How does a helix grip a surface that is partly greasy and partly charged? This site, on a DnaD domain-containing protein from Kandleria vitulina, mixes aromatic rings with acidic and basic side chains, so a binder has to cover the rings while accommodating the charges. Our starting design is an 80-residue minibinder with two helices. All structures and outcomes here are computed, and only experiments could confirm them.

Target: MNLDIIDYGCVDWNTLLLVKGKQLNLTDEDIHILMLMMTCHKLNIRPITPQCLSRYSSLALSRIDEIMLKLINGHFVNRCNGQLDFKPIQMKLLDEKEEKKEDVNLVSFFEESFGRSLSVTEIGFINDFKRSGYDDEMIMDAVKEAVKANVKNFRYVERILQNWSEYGKVIKTKEEESVSSFSDEVKDFKWWG

Starting binder: SLRREVERAFEQEKDNLRADRRIALDEFGRNVARARRQGTADERRDRRALRRILRKFERAQERTQRAFDRSMRAVEELEQ

A model of the two together, with the target as the first chain:
């Protein structure tokens, strides 16, 4: 793909967001905020902050902040030296990935990741995830998070996906610190393991 | 066999409770982190909420164990 085309300004990014946003697992609110961010960037309306965007959106400031963090953490937008870089979402919108034979690859991925065969019920969960609009990359990332947490269970994967749909994709690296202050109390309760 | 099916169901239910417990703890952690960012954190309230979550799952674990024990006794009676 020729990345220089992105820099020429000949692509209508807002149209692509409207028609392809769901394929990228973006909610209507995500698309709204992302369109505002890219429009402010194009028009040199700066700084592109939750406070700035609140002038153009009926969403609450805290919700705008959550969505902007979701977009950055989900690698749709890069933040570098206080500047926003929209090339990640632009690349995803121009990507013509064909629909893959996802069910076969997903079943194998789950079995390798969890280290066991899947039941009929668990295969049904995979179909449910697809009907809910999650693409393979999102599902696979949720599986990776579940394995990282050592909770190799489809209900947990489903919860991760639901949280990402509502609050933005989060890779647990920085937020785990706030829970550690209660770790002694968690360890004191008896549990099956 | 019936015994193995009951044992499999018990292992699945334990696994589901582990997942549900982790879900509840993750939600608690997010709420605490949000409150700290907003300056509304209350450590005493948070400790009480955490203890309630943990006791809920401790009770669920006990109920699940009792249900398994009952099912295994019924299996033993049928195998007579």
């Amino acid at each position: 793909m020729n990345l220089d085309i992105i820099d020429y300004g000949c692509v209508d990014w807002n149209t692509l967001l409207l028609v392809k946003g769901k394929q990228l697992n973006l909610t209507d609110e995500d698309i709204h905020i992302l369109m505002l961010m890219m429009t402010c960037h194009k028009l040199n309306i700066r700084p592109i902050t939750p406070q700035c965007l609140s002038r153009y959106s009926s969403l609450a400031l805290s919700r705008i902040d959550e969505i902007m963090l979701k977009l950055i953490n989900g690698h749709f937008v890069n933040r570098c030296n206080g500047q926003l870089d929209f090339k990640p979402i632009q690349m995803k919108l121009l990507d013509e990935k064909e629909e893959k034979k996802e069910d076969v690859n997903l079943v194998s991925f789950f079995e390798e990741s969890f280290g066991r065969s899947l039941s009929v019920t668990e295969i049904g969960f995979i179909n449910d995830f697809k009907r809910s609009g999650y693409d393979d990359e999102m599902i696979m990332d949720a599986v990776k998070e579940a394995v990282k947490a050592n909770v190799k269970n489809f209900r947990y994967v489903e919860r991760i996906l639901q949280n990402w749909s509502e609050y933005g994709k989060v890779i647990k690296t920085k937020e785990e610190e706030s829970v550690s202050s209660f770790s002694d109390e968690v360890k004191d309760f008896k549990w099956w393991g | 066999s019936l015994r193995r099916e009951v044992e499999r169901a018990f292992e699945q239910e334990k696994d589901n409770l582990r997942a549900d417990r982790r879900i509840a703890l993750d939600e608690f952690g997010r709420n605490v982190a949000r409150a700290r960012r907003q300056g509304t954190a209350d450590e005493r309230r948070d400790r009480r909420a955490l203890r309630r979550i943990l006791r809920k799952f401790e009770r669920a674990q006990e109920r699940t164990q009792r249900a398994f024990d009952r099912s295994m006794r019924a299996v033993e009676e049928l195998e007579q």

Each round swaps binder residues in the parent, meaning the best design so far.

Problem: With A to Y at position 33, how does the binder fare against its parent?

Solution: Likely better. Alanine only grazes the target's S178, whereas tyrosine lies against I171 and K174, and the binder's R30 settles onto target Y167 and I171. The ring probably covers nonpolar surface that a methyl group cannot reach. This becomes the parent.

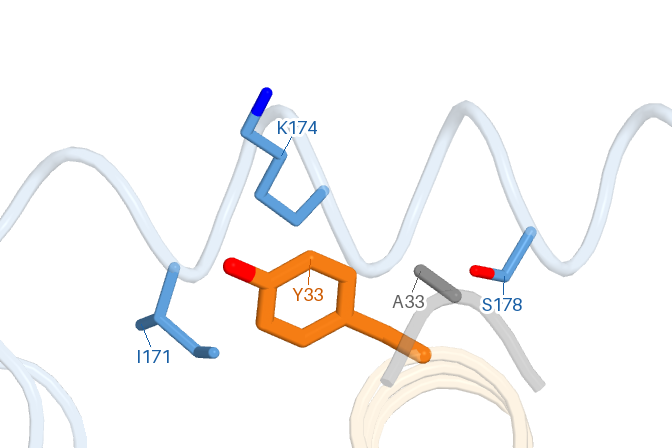
A to Y at position 33 near I171, K174 and S178, with the old side chain gray, the new one orange and target residues blue. The close-ups each come from a single predicted structure, whose polar contacts are dashed; the text goes by what most predictions agree on, which may be fewer bonds.

Problem: Does the binder attach better after R to Y at position 21?

Solution: No, the prediction is about as before. Tyrosine keeps arginine's contact with target W191 and adds F189, but the binder's R22 loses its salt bridge to target E176. Gains and losses may cancel, and the parent stays.

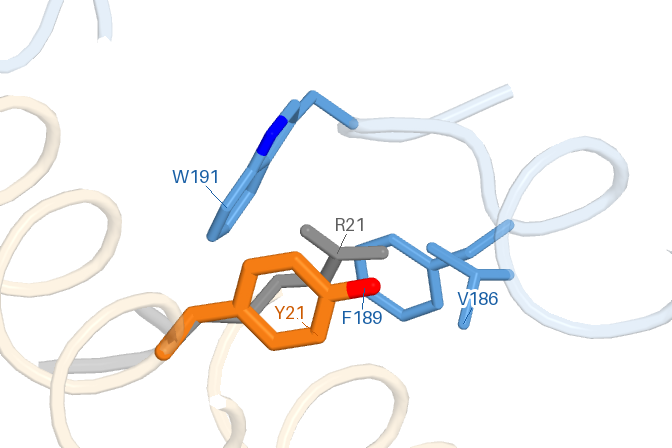
R to Y at position 21, with target V186, F189 and W191.

Problem: Should we worry about K to F at position 14?

Solution: No, it seems to leave predicted binding alone. Lysine rests on target W192, while phenylalanine finds no lasting partner, so that contact appears dispensable. We keep the parent.

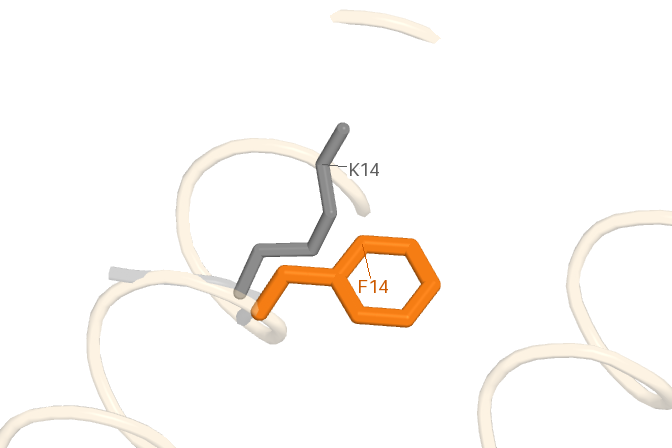
K to F at position 14, with the old binder laid onto the new pose and no target residue close enough to draw.

Problem: Can we make R to N at position 30 and F to L at position 57 without losing binding?

Solution: No, predicted binding drops. Arginine stretches across target Y167 and I171 and pairs with E175, but the shorter asparagine just brushes N163. L57 gains a contact with target F189. Lost coverage at 30 is a plausible cause, though the swaps are not separated. Neither is kept.

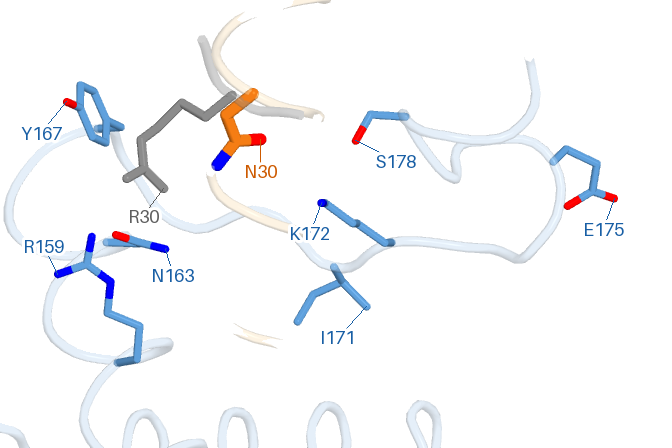
R to N at position 30, with target residues including N163, Y167, I171 and E175.

Problem: Do D to Q at position 20 and Q to Y at position 65 compromise binding?

Solution: Yes, severely, according to the prediction. Neutral glutamine gives up aspartate's salt bridge to target R155, and Y65 leans on target W192 where Q65 makes a hydrogen bond. Either polar loss could matter, and the parent stands.

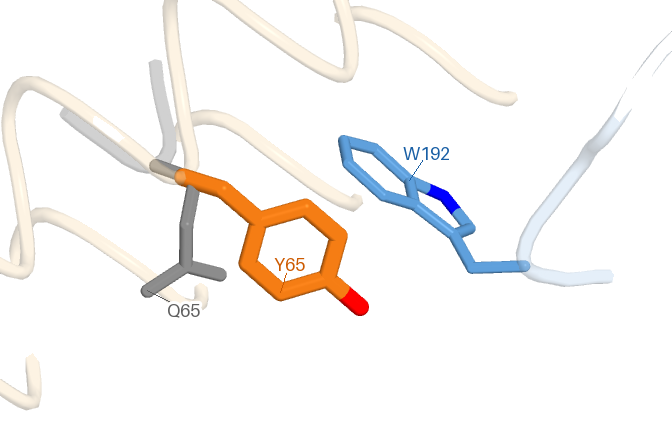
Q to Y at position 65, beside target W192.

Problem: How do I to V at position 23 and L to V at position 54 look for binding?

Solution: Poor, as modelled binding deteriorates. V23 still touches target Y156 and R159, and position 54 shifts from target V186 to F189. Smaller side chains may fit less snugly, and valine favors helices less, but the contacts alone do not settle it. Both are dropped.

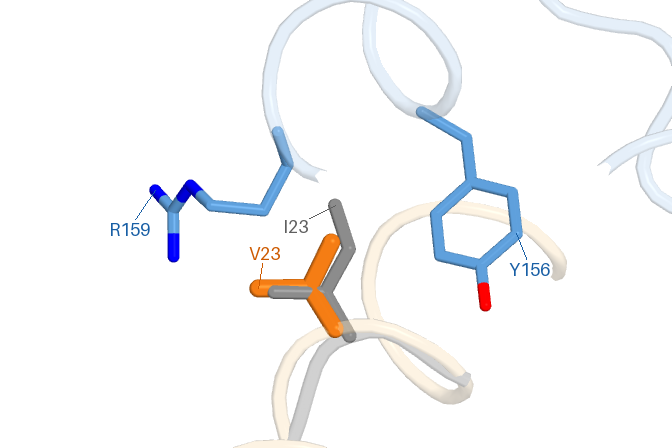
I to V at position 23 near target Y156 and R159, with the old binder laid onto the new pose.

Problem: Were the binder to carry R to F at position 21 and E to R at position 58, how would it fare?

Solution: Likely on par with the parent, which stays. Like tyrosine earlier, F21 spans target F189 and W191 while the binder's R22 loses target E176. Position 58 touches F189 with either charge, suggesting that this contact relies on the side chain's hydrocarbon stem.

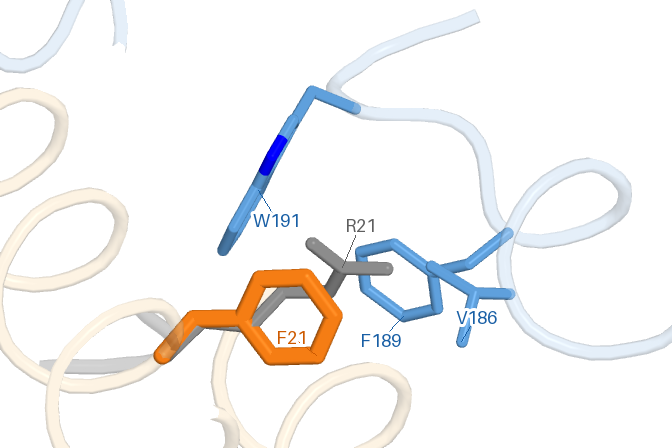
R to F at position 21, with target V186, F189 and W191.

Problem: Is attachment any better after D to Q at position 15 and E to F at position 27?

Solution: No, it is predicted to be far worse. In the parent, D15 makes a backbone hydrogen bond with target N153, and E27 skims target R159. The variant cannot be placed reliably on the target, so contacts cannot explain the result. We discard it.

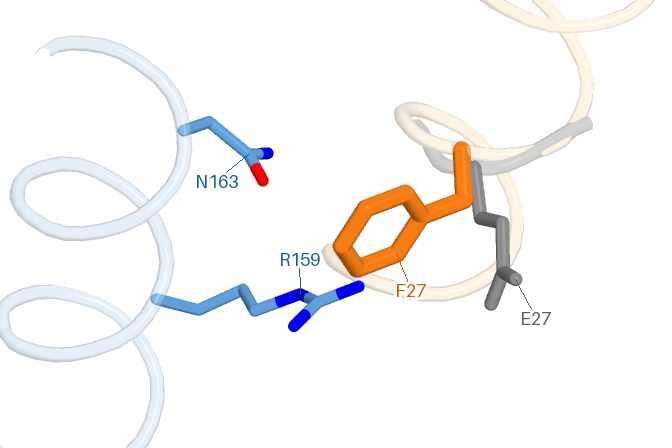
E to F at position 27 near target R159 and N163, with the variant laid onto the earlier design's pose.

Problem: Might R to Y at position 21 and R to Q at position 22 wreck binding?

Solution: No, they are predicted to enhance it greatly. Y21 again spans target F189 and W191. Q22 stays on target V151 and Y156, shedding arginine's salt bridge to E176 but also its proximity to the positive K172. The binder's R18 now touches target V151 and hydrogen-bonds to the backbone of A149. Since Y21 alone changes little, Q22 seems to make the difference, by itself or together with Y21, perhaps by easing repulsion. Both enter the new parent.

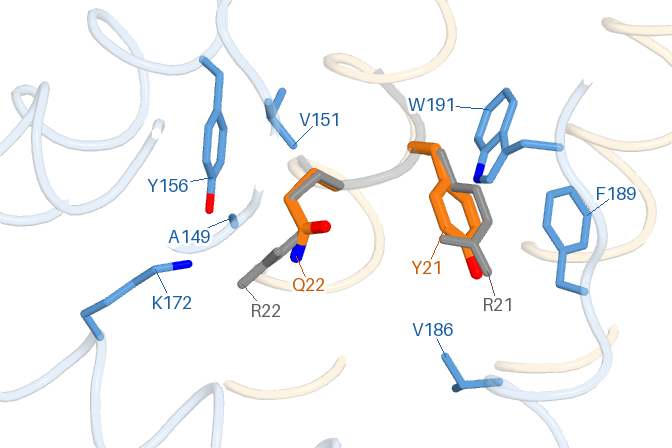
R to Y at position 21 and R to Q at position 22, with target residues including V151, Y156, K172, F189 and W191.

Problem: Can we safely make R to E at position 30 and R to Q at position 36?

Solution: No, predicted binding falls sharply. E30 abandons target Y167, I171 and E175, plausibly because its charge now matches that of E175. Position 36 trades a hydrogen bond with target S181 for one with the backbone of S178. Either swap may contribute, and neither is kept.

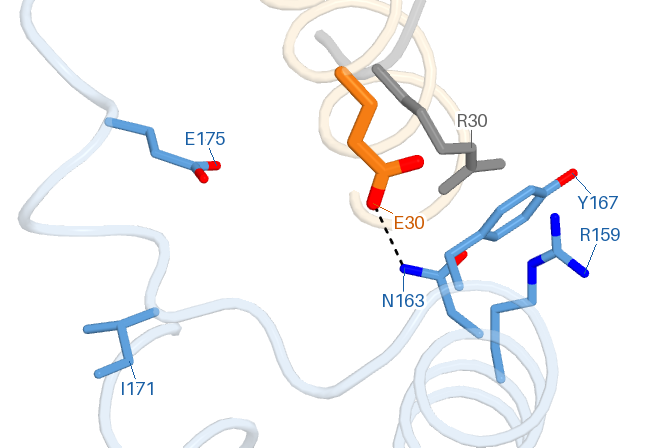
R to E at position 30, with target R159, N163, Y167, I171 and E175.

Problem: Do R to L at position 34 and E to L at position 43 weaken binding?

Solution: No, the variant is predicted to match the parent, which stays. Position 34 loses a faint contact with target Y167, and L43 sits more fully on target F182. Salt bridges from the binder's R47 and R51 to target D184 and E185 disappear, possibly offsetting that packing.

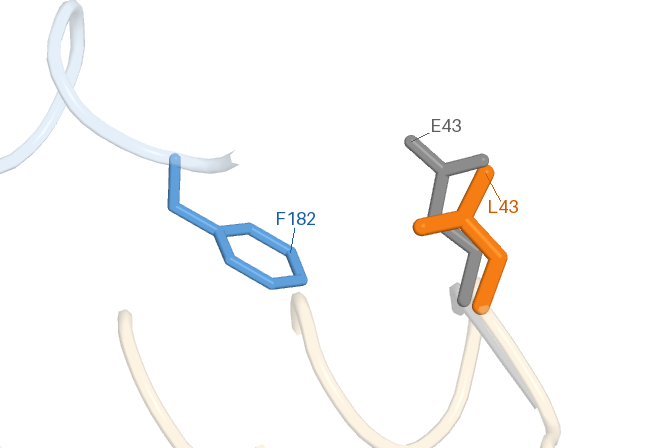
E to L at position 43, beside target F182.

Problem: How does Y to A at position 33 look?

Solution: Very poor, with a large predicted loss. Alanine cannot reach target I171 and K174, and the binder's R18 also lets go of target A149 and V151. This lone reversal supports the value of the tyrosine, which we retain.

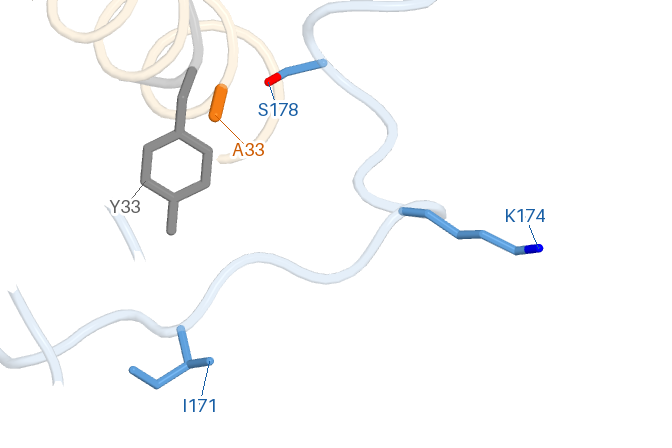
Y to A at position 33, with target I171, K174 and S178.

Problem: How would the binder fare with Q to M at position 22 and E to M at position 58?

Solution: Likely worse than the parent. M22 touches target V151 and Y156 as glutamine does, M58 hardly meets target F189, and the binder's R18 again leaves target A149 and V151. Simply removing the charge at 22 may not suffice, though M58 could equally be responsible. The parent stands.

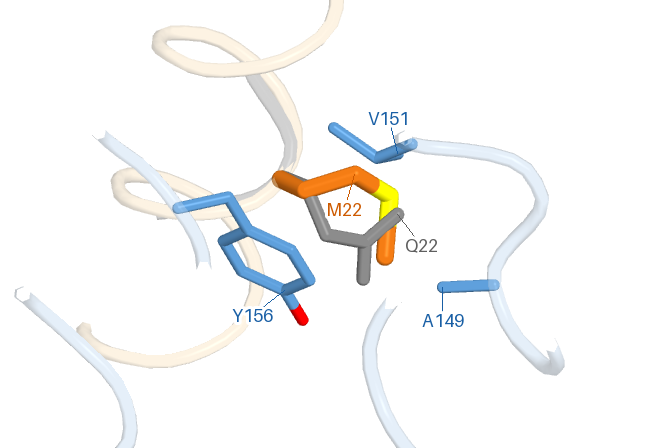
Q to M at position 22, with target A149, V151 and Y156.

Problem: Does the binder hold on better after F to I at position 28 and R to H at position 30?

Solution: No, it is predicted to hold far less well. I28 loses phenylalanine's contact with target F182, and H30 misses target Y167, I171 and E175. Two patches are uncovered at once, so we cannot apportion the loss. Both swaps are rejected.

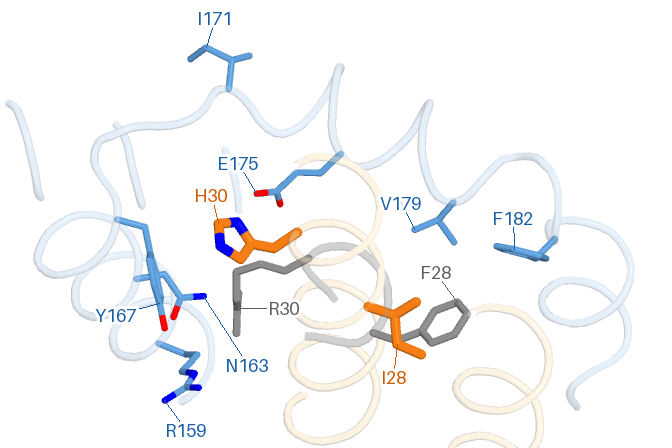
F to I at position 28 and R to H at position 30, with target residues including Y167, I171, E175 and F182.

Problem: Should N to E at position 16 and R to L at position 18 concern us?

Solution: Yes, binding is predicted to worsen. E16 exchanges a hydrogen bond to target N153 for a salt bridge to R155, while the binder's D20 switches from R155 to R159. L18 still touches target V151 and W191 but cannot hydrogen-bond to the A149 backbone. The new charge pairs apparently fail to repay these losses, and the parent stays.

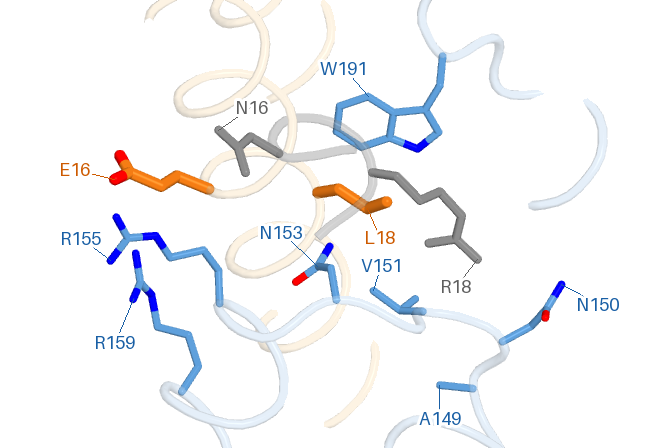
N to E at position 16 and R to L at position 18, with target residues including A149, V151, N153, R155 and W191.

Problem: Can we make A to V at position 19 and R to I at position 30 without losing binding?

Solution: Yes, predicted binding improves. Valine extends alanine's contact with target N153 to V151 and R155. Isoleucine covers target N163, Y167, I171 and E175, giving up arginine's salt bridge but removing a positive charge near R159. Unlike N, E and H, it preserves the packing, which suggests that coverage matters more here than charge. The swaps share the credit and form the new parent.

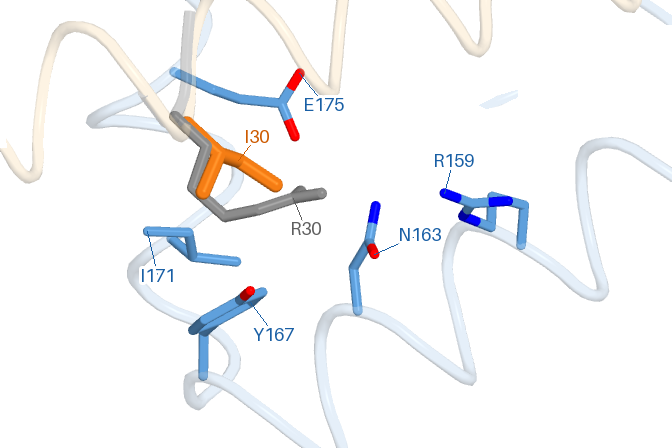
R to I at position 30, with target R159, N163, Y167, I171 and E175.

Problem: Does K to R at position 14 compromise binding?

Solution: No, the computed result matches the parent, which stays. Both long, positive side chains rest on target W192, and no other contact changes.

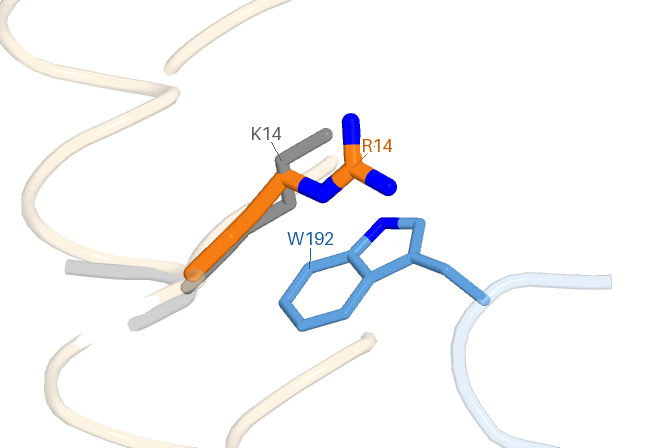
K to R at position 14, beside target W192.

Problem: How does V to Q at position 19 look for binding?

Solution: Very poor, as predicted binding deteriorates steeply. Valine nestles among target V151, N153 and R155, while the glutamine variant yields no trustworthy pose. Since alanine also fits here, a longer polar side chain may crowd the spot, though that is only an inference. Valine stays.

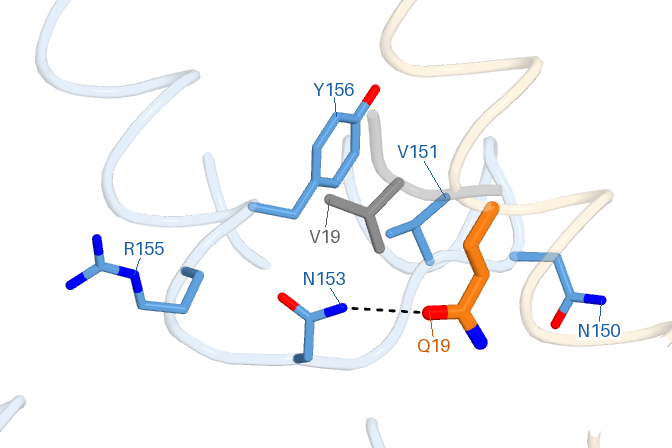
V to Q at position 19, with target N150, V151, N153, R155 and Y156.

The best design overall is the parent that carries V19, Y21, Q22, I30 and Y33. It has a confidently modelled interface and is predicted to bind far better than the start.

Final binder: SLRREVERAFEQEKDNLRVDYQIALDEFGINVYRARRQGTADERRDRRALRRILRKFERAQERTQRAFDRSMRAVEELEQ

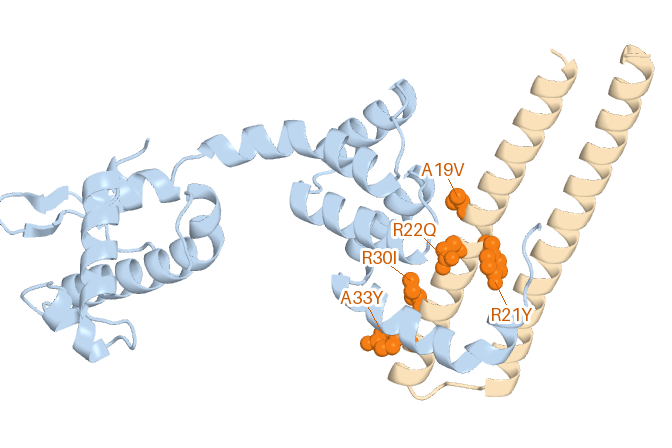
The final complex, with the target pale blue, the binder pale orange and the side chains that differ from the start as orange spheres.

So what does this target want? The predictions favor a first helix with a small nonpolar residue at 19 against target V151 and N153, glutamine at 22 over V151 and Y156 alongside tyrosine at 21 on F189 and W191, and a large ring at 33 on I171 and K174. Position 30 seems to need enough hydrocarbon to cover target Y167 and I171, as isoleucine or arginine provides.

With less certainty, since the evidence comes from paired swaps, they favor keeping the binder's R18 for the A149 backbone, D20 for R155 and F28 for F182, together with I23 and the second helix's L54 and Q65. Position 14 is tolerant. The predictions argue against glutamine at 19, alanine at 33, and shorter polar or acidic residues at 30, and they caution that an added aromatic contact or salt bridge may cost another elsewhere.